An antibody Fv against a DUF2288 domain-containing protein

The surface covered by the binder in this run lies on a DUF2288 domain-containing protein from Bacteriovoracales, of which the sequence here may be just one domain. It combines helices near the N-terminus with short stretches of strand and loop, and mixes charged and hydrophobic side chains.

Target: MSKELKDKLKEEIDQASWAMLEDHYKRGAVFLVNKVELEDVGVALATDDTQKVKLWLDNEELVKVDEPHQKEWEKTANEKNFKFLIIQPYVLIQLLN

Starting Fv: VH: QVQLQQSGPELVKPGVSVKISCKASGYTLTSYRMYWVKQRPGQGLEWIGWIRPRDGATKYNEKFKGKATLTADTSSSTASMQLSSLTSEDSAVYFCARSIIFNFDYWGQGTSVTVSS VL: DIVLTQSPASLAVSLGQRATISCRASESVNDDGIDVLNWYQQKPGQPPKLLIYRASNLQSGIPARFSGSGSRTDFTLTINPVEADDVATYYCQQSLDYSATFGSGTKLEIK

Modelled complex:
Amino acid sequence: MSKELKDKLKEEIDQASWAMLEDHYKRGAVFLVNKVELEDVGVALATDDTQKVKLWLDNEELVKVDEPHQKEWEKTANEKNFKFLIIQPYVLIQLLN
Amino acid sequence: QVQLQQSGPELVKPGVSVKISCKASGYTLTSYRMYWVKQRPGQGLEWIGWIRPRDGATKYNEKFKGKATLTADTSSSTASMQLSSLTSEDSAVYFCARSIIFNFDYWGQGTSVTVSS
Amino acid sequence: DIVLTQSPASLAVSLGQRATISCRASESVNDDGIDVLNWYQQKPGQPPKLLIYRASNLQSGIPARFSGSGSRTDFTLTINPVEADDVATYYCQQSLDYSATFGSGTKLEIK
């Protein structure tokens, strides 16, 4: 019996350091999710829910990670400061606590 | 640069066991399921099972239950598969493959196992 | 278990022409609105290489002459135009419920 997609994605969430994310950042694939649940953004991306994604981009719940983030996070590059979920081609991250 | 480096080829006698390793680099082993895939010479691809290294959870193709045992050692970033009670039917190339939600984006180079007759 | 049936088992296509490879699933591979069907290319002595994921999404680094279409049980990989480098065996694969089954494979040759 299949689990719902959201539950499957929740099982794939794990922790990462910036060092582990850096190659994905270099290819422009990393997005920061602020307060929305990571798996909810994952479902919206996988199902091509362009209206939800646009709303989150417009209200900065979903933010493309860029140079200011990279400069800040490389200061603690080896600490596991993020949870992450890969929804190809994107990598979604969220700060721990 | 993600890399999955598998152990070298094995030539073994029937009835013994062999352990194939798959060392991950360029990413954290615990972040993804690792699948194992069998390919006999000139044949197609057949999944064997997967392991989720962060908690050791596994799922096996029914055909390989009792044949294959999947393990992971997070401290060495290595996933392993043991094949038991080998027969000529087990002669194949075996791949490890990293799963990224519903597909396999990186594969090991393959490990050839030959069971002598 | 879901069975993936590919057709044809082999085909020969002239350079510059279109190649079409079919994959039919014995039951739907749709998971909450997405089709969990992928395509791989494998050359002799090499591991498979991901071409298309979730039915129609082109993997990074794969030429745009590769495309995927279809839904639920019927899927197609199209190579247009076919180039000499495309000589390989092609596999469809599904991952519903964390299982992974592969199609029987289709060998592409240049005639």

Numbering runs sequentially along each chain. Binder residues are marked VH or VL, and unmarked residues belong to the target. All structures were modeled, so every effect on binding is a prediction and not a measurement. Each variant was built on the current lead and compared with it, beginning with the starting Fv, which had no reliable docked position.

The first variant combined VH N103→L + VL I34→W + VL D97→L, in CDR-H3, CDR-L1 and CDR-L3. None of the old residues had a partner that could be assigned. It was predicted to bind more weakly and was dropped. Two polar side chains had turned greasy and an aliphatic one had become a large ring, but the pose stayed uncertain and gave no explanation.

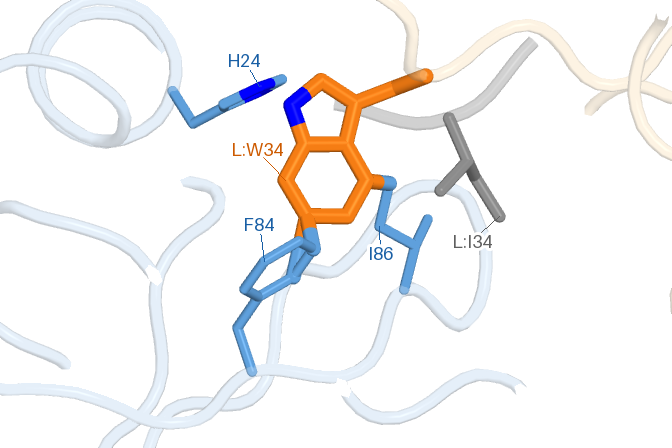
VL I34→W near H24, F84 and I86, with the old binder laid onto the new pose, the old side chain gray, the new one orange and target residues blue. Here and below, any dashes link polar atoms that lie close in one sampled model; some don't hold up in repeat predictions, and the text doesn't count them.

VH I101→F replaced a branched CDR-H3 side chain, whose contacts were unknown, with an aromatic ring. Predicted binding was weaker than for the starting Fv. The larger hydrophobe brought no settled pose, leaving no structural reason to offer.

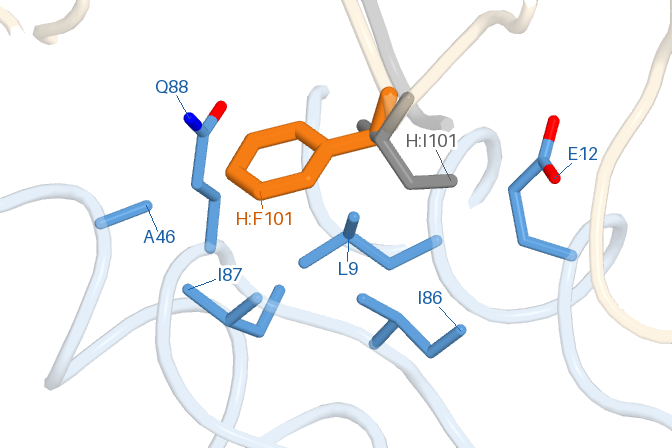
VH I101→F with L9, E12, A46, I86, I87 and Q88.

VL Y98→F removed the hydroxyl from a CDR-L3 tyrosine that likewise had no defined partner. This variant was expected to bind more weakly. Phenylalanine cannot hydrogen-bond as tyrosine does, but the docking was too uncertain to show whether that mattered.

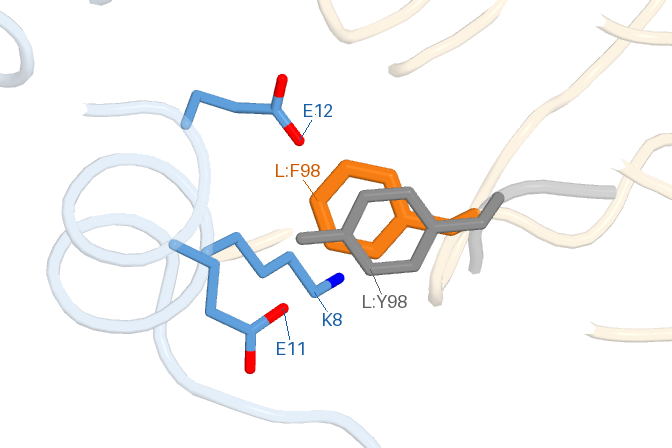
VL Y98→F beside K8, E11 and E12.

In CDR-L1, VL D31→P exchanged an aspartate of undetermined contacts for proline. The prediction was for weaker binding. Proline removes the charge and restricts the backbone, and with the complex still unresolved neither effect could be singled out.

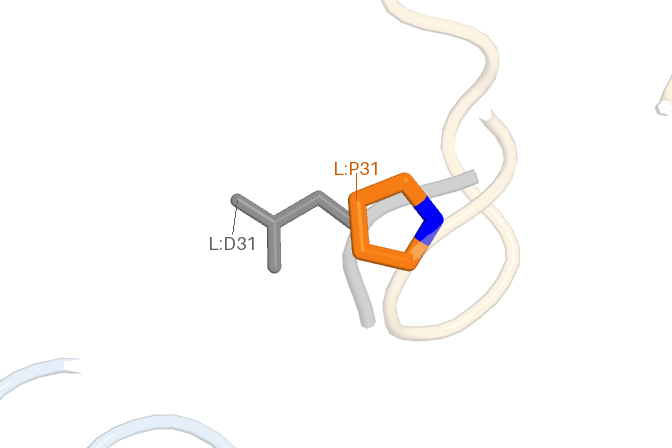
VL D31→P, with the old binder laid onto the new pose and no target residue close enough to draw.

VL D32→T + VL Y53→S neutralized the neighboring CDR-L1 aspartate and shortened a framework tyrosine, neither of which could be placed against the target. The pair was predicted to bind more weakly. No dependable interface emerged to account for it, and the starting Fv remained the current lead.

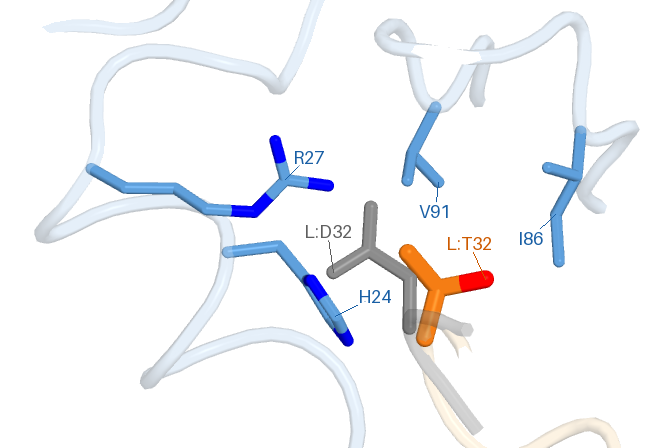
VL D32→T near H24, R27, I86 and V91, with the old binder laid onto the new pose.

VH Y32→F + VH R52→W + VH R54→L took a hydroxyl from CDR-H1 and two positive charges from CDR-H2, all at positions without established contacts. Computed binding was weaker, and the pose was again unreliable. Losing arginines could be costly against an acid-rich target, though that was only a guess.

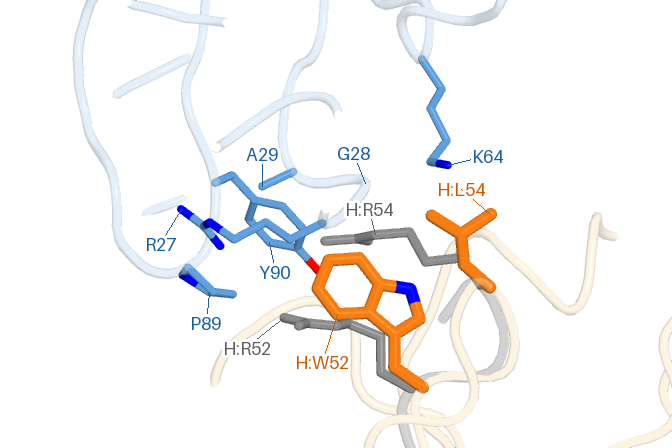
VH R54→L and VH R52→W near R27, K64, P89 and Y90, with the old binder laid onto the new pose.

VH S31→F + VL I34→V enlarged a CDR-H1 residue and trimmed one in CDR-L1, where neither original had a known partner. This variant was predicted to bind more tightly and became the current lead. It also docked in a well-defined way, with VH F31 against A16, M20 and F84, and VL V34 against A46 and T47. The phenyl ring plausibly anchored the Fv on a hydrophobic patch that serine could not cover, while valine suited a close approach to a helix. Since they arrived together, the credit could not be divided.

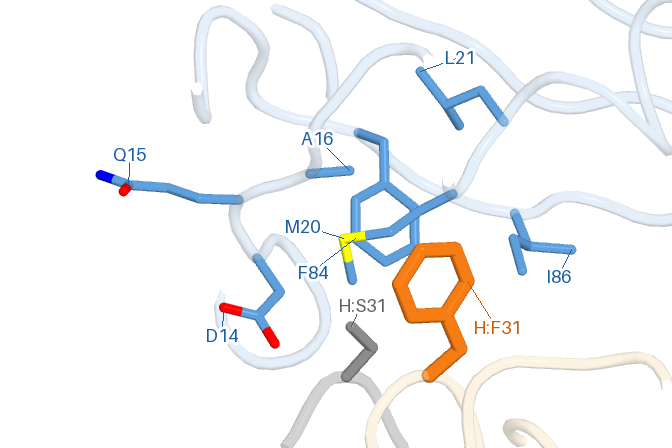
VH S31→F among A16, M20, L21, F84 and I86.

VH N103→G + VL Q59→E altered two amides, in CDR-H3 and CDR-L2, that both hydrogen-bonded to Q88. The result was predicted to bind much more weakly, and the defined pose disappeared. Glycine has no side chain to offer Q88, and glutamate accepts hydrogen bonds but cannot donate them as glutamine does. Disturbing both partners of Q88 at once was the likely problem.

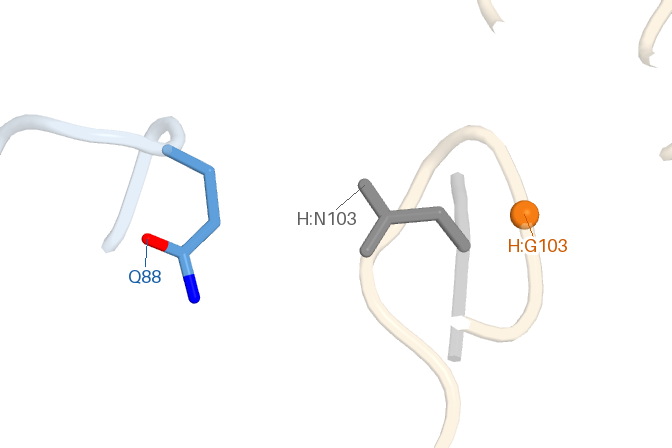
VH N103→G next to Q88.

Next came VH R54→H + VH F102→Y. The arginine had lain against D14, formed a salt bridge with it and hydrogen-bonded to the E11 backbone, while the CDR-H3 phenylalanine had rested on L5. Predicted binding fell sharply, and the Fv no longer docked convincingly. Histidine is shorter and mostly uncharged, so it probably could not stand in for arginine, and a hydroxyl may have been unwelcome beside the leucine. Either could have caused the loss.

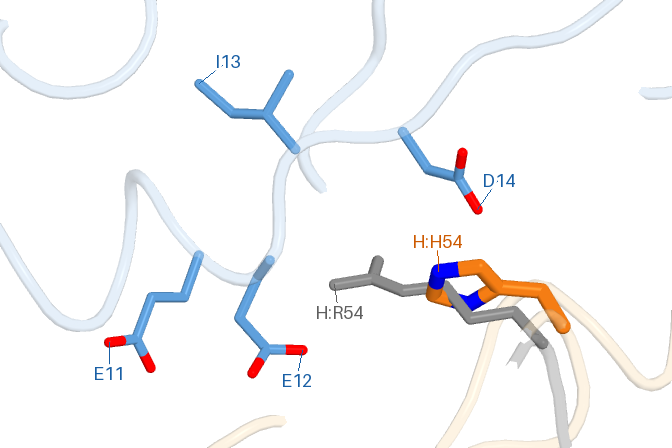
VH R54→H facing E11, E12, I13 and D14.

VH F31→W + VL D32→Y enlarged the ring lying on A16, M20 and F84 and replaced an aspartate that touched L5 and hydrogen-bonded to its backbone. The variant was expected to bind far more weakly. No trustworthy pose survived. The indole may have been too large for the patch, or the tyrosine may have crowded L5 and broken the backbone bond.

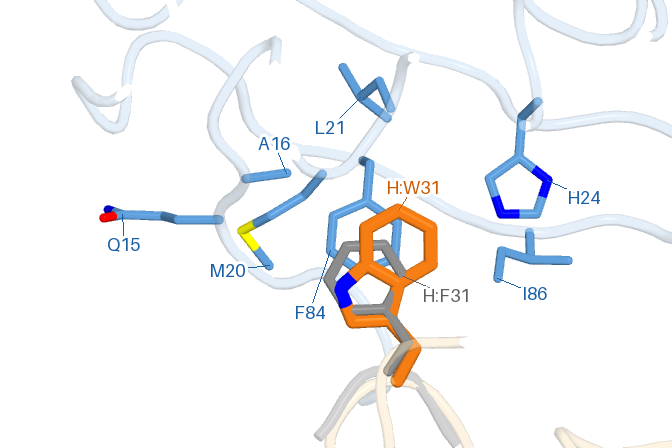
VH F31→W with A16, M20, L21, H24, F84 and I86.

VH I100→N put an amide in place of a CDR-H3 isoleucine that packed against I86. On its own, this substitution was predicted to bind more tightly, and it was carried forward. VH N100 hydrogen-bonded to Q88, while elsewhere VH R54 reached the E12 backbone and VH F102 met A46. A polar residue seemed to suit this border between hydrophobic and polar surface, perhaps partly by letting the neighboring loops settle.

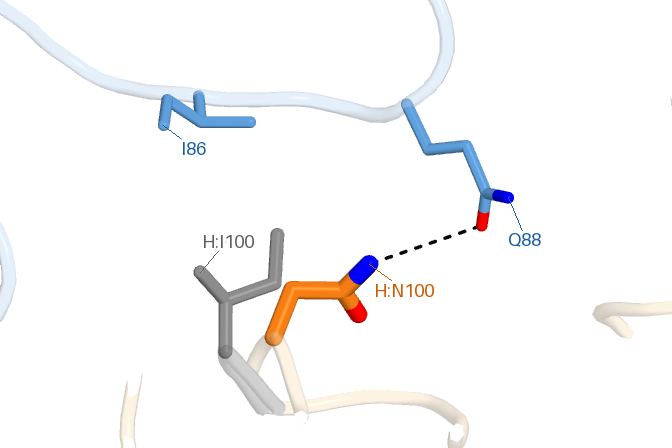
VH I100→N beside I86 and Q88.

VH A57→S + VH S99→G + VL S99→T changed small residues in CDR-H2, CDR-H3 and CDR-L3, none of which consistently touched the target. The combination was predicted to bind much more tightly and took over as the current lead. The new residues made no lasting contact either. However, VH R52 gained a salt bridge with E12, VH F102 packed against L9 and VL Y98 hydrogen-bonded to E11. The bond from VH N100 to Q88 was lost, so it was apparently dispensable. The benefit was presumably indirect, through loop shape or flexibility, and could not be assigned to any one substitution.

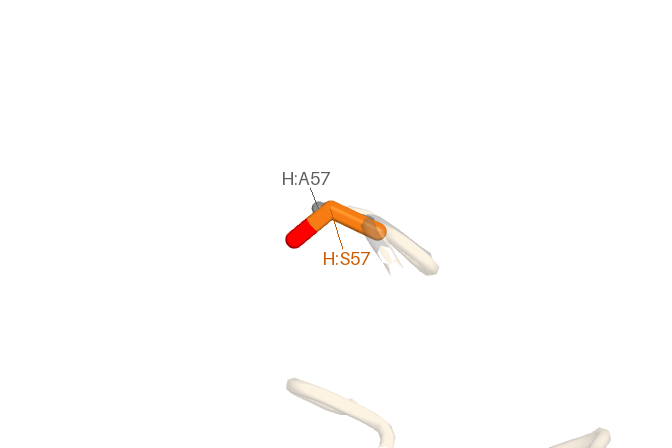
VH A57→S, with no target residue near enough to be shown.

In VH G26→D + VL Y98→H, the CDR-H1 glycine had only grazed D23, whereas the tyrosine had leaned on K8 and hydrogen-bonded to E11. Weaker binding was predicted, and the lead was unchanged. VH D26 stayed marginal, and VL H98 bonded to E12 in place of the tyrosine's contacts. VH I101 shifted from E12 to L9, VH T28 met M20 and VH N100 regained Q88, but VH F102 left L9 and VL D31 left L5. Together with the earlier phenylalanine result, this suggested that VL position 98 benefits from both the reach and the hydroxyl of tyrosine, although an added acid near D23 may also have hurt.

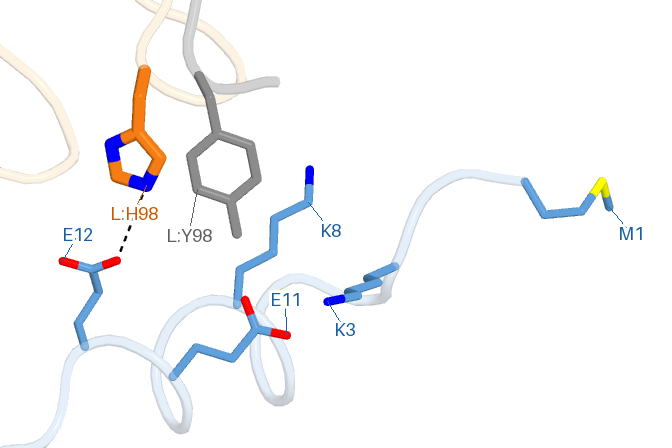
VL Y98→H near K8, E11 and E12.

VH G26→R + VH R52→F + VL Y53→W revisited the glycine near D23 and replaced both the arginine paired with E12 and the framework tyrosine resting on Q88. This variant was predicted to bind more weakly. The new residues merely brushed the target, VH R26 at D23, VH F52 at E12, and VL W53 at Q88 and P89. Hydrogen bonds appeared from VH T28 to H24 and the M20 backbone, and from VH Y32 to Q88. Meanwhile VH R54 lost the E11 backbone, VH I101 lost E12 and VH F102 lost L5. The new bonds seemingly did not repay the missing salt bridge and looser packing.

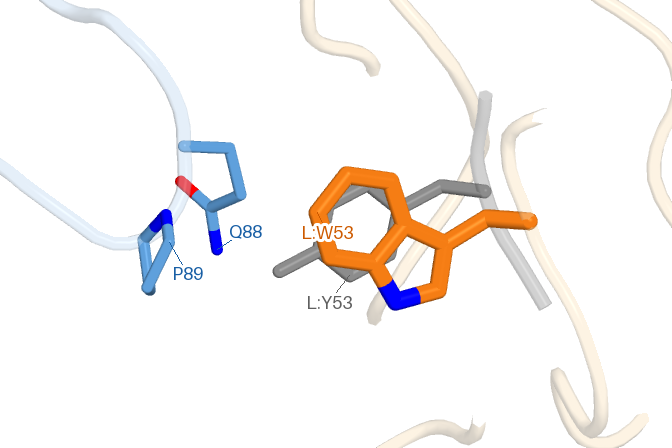
VL Y53→W alongside Q88 and P89.

VH F31→N + VH Y32→W changed adjacent CDR-H1 aromatics. By then the phenylalanine spanned A16, M20, L21, H24, F84 and I86, and the tyrosine lay on I86. The computed outcome was far weaker binding. VH N31 kept only F84, while VH W32 still sat on I86. VH T28 picked up M20, but the bonds from VH R54 to the E12 backbone and VL Q59 to Q88 disappeared. Uncovering the hydrophobic patch was the most likely cause, though the bulkier tryptophan may have contributed.

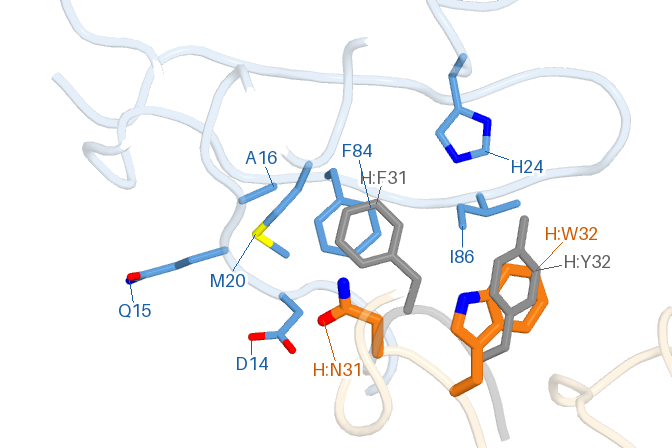
VH F31→N + VH Y32→W against A16, M20, H24, F84 and I86.

Also in CDR-H1, VH T28→V + VH L29→F replaced a threonine that just skimmed M20 and a leucine with no persistent target contact. The pair was predicted to bind more tightly and became the current lead. VH V28 now packed against M20, and VH R52 added a hydrogen bond to the E11 backbone. Valine resembles threonine with a methyl in place of the hydroxyl, which should suit methionine. VH F29 stayed off the target and might have supported the loop from within, but its share was not tested separately.

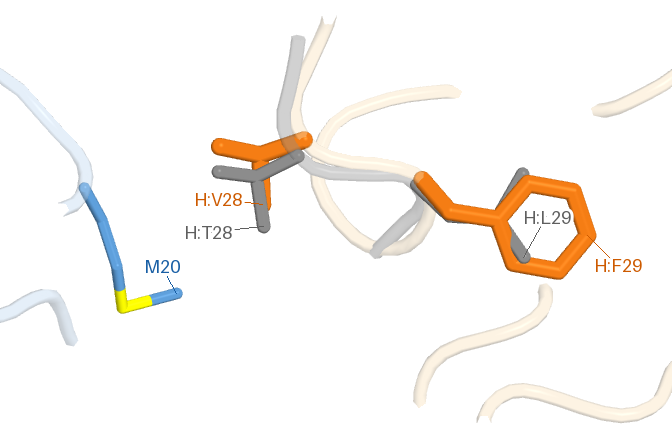
VH T28→V + VH L29→F near M20.

VH Y32→F removed the hydroxyl from the ring lying on I86. Predicted binding was essentially unchanged, so the current lead was kept. VH F32 packed against I86 just as tyrosine had, suggesting that the ring did the work here.

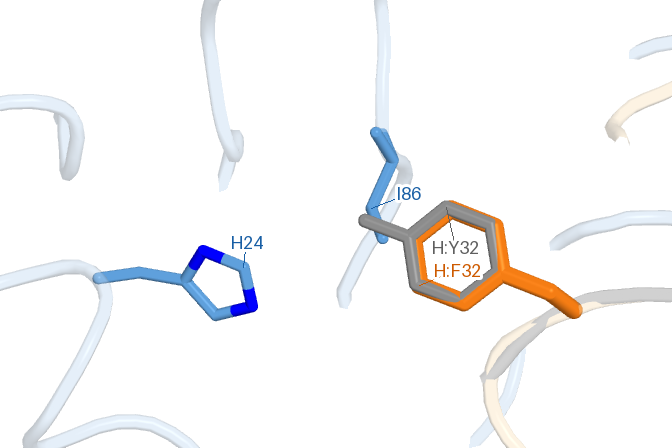
VH Y32→F with H24 and I86.

The best design overall therefore carried VH T28→V + VH L29→F + VH S31→F + VH A57→S + VH S99→G + VH I100→N + VL I34→V + VL S99→T. It had a well-defined modeled interface and was predicted to bind far more tightly than the starting Fv.

Final Fv: VH: QVQLQQSGPELVKPGVSVKISCKASGYVFTFYRMYWVKQRPGQGLEWIGWIRPRDGSTKYNEKFKGKATLTADTSSSTASMQLSSLTSEDSAVYFCARGNIFNFDYWGQGTSVTVSS VL: DIVLTQSPASLAVSLGQRATISCRASESVNDDGVDVLNWYQQKPGQPPKLLIYRASNLQSGIPARFSGSGSRTDFTLTINPVEADDVATYYCQQSLDYTATFGSGTKLEIK

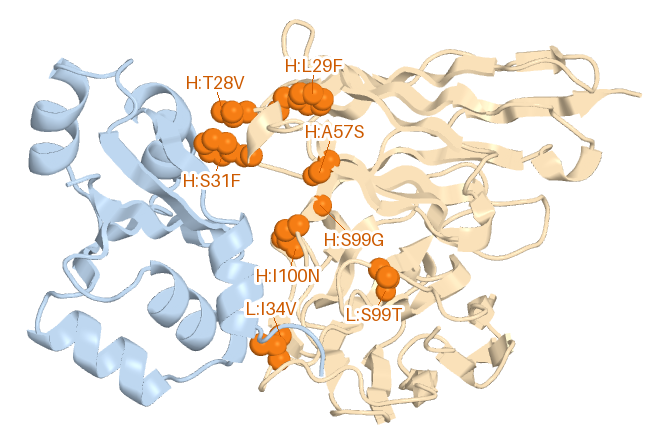
The whole final complex, with the target pale blue, the binder pale orange and side chains that differ from the start as orange spheres.

The predictions favor hydrophobic cover for the patch formed by A16, M20, L21, F84 and I86, with phenylalanine at VH 31, valine at VH 28 and either tyrosine or phenylalanine at VH 32. Around L5, L9, A46 and T47, they favor VH F102 and the compact VL V34. The acidic stretch from E11 to D14 appears to want arginines, with VH R33 and VH R52 pairing with E12, and VH R54 gripping D14 and the nearby backbone. VH I101 packs against E12 as well. K8 is met by the acids VL D31 and VL D97, while VL Y98 spans K8 and E11 and VL D32 holds the L5 backbone. Q88 is best served by the amides VH N103 and VL Q59, with VL Y53 alongside. Away from direct contact, the models prefer asparagine at VH 100 and the combination of VH S57, VH G99 and VL T99.

The predictions argue against replacing the CDR-H2 arginines, stripping Q88 of its amide partners, changing VL Y98, or trading VH F31 for a polar or larger residue. Most of those warnings rest on combined substitutions, so they identify likely culprits only. Extra bulk or hydrophobicity was no general route to tighter predicted binding, and seemed to help where it fitted a matching nonpolar surface.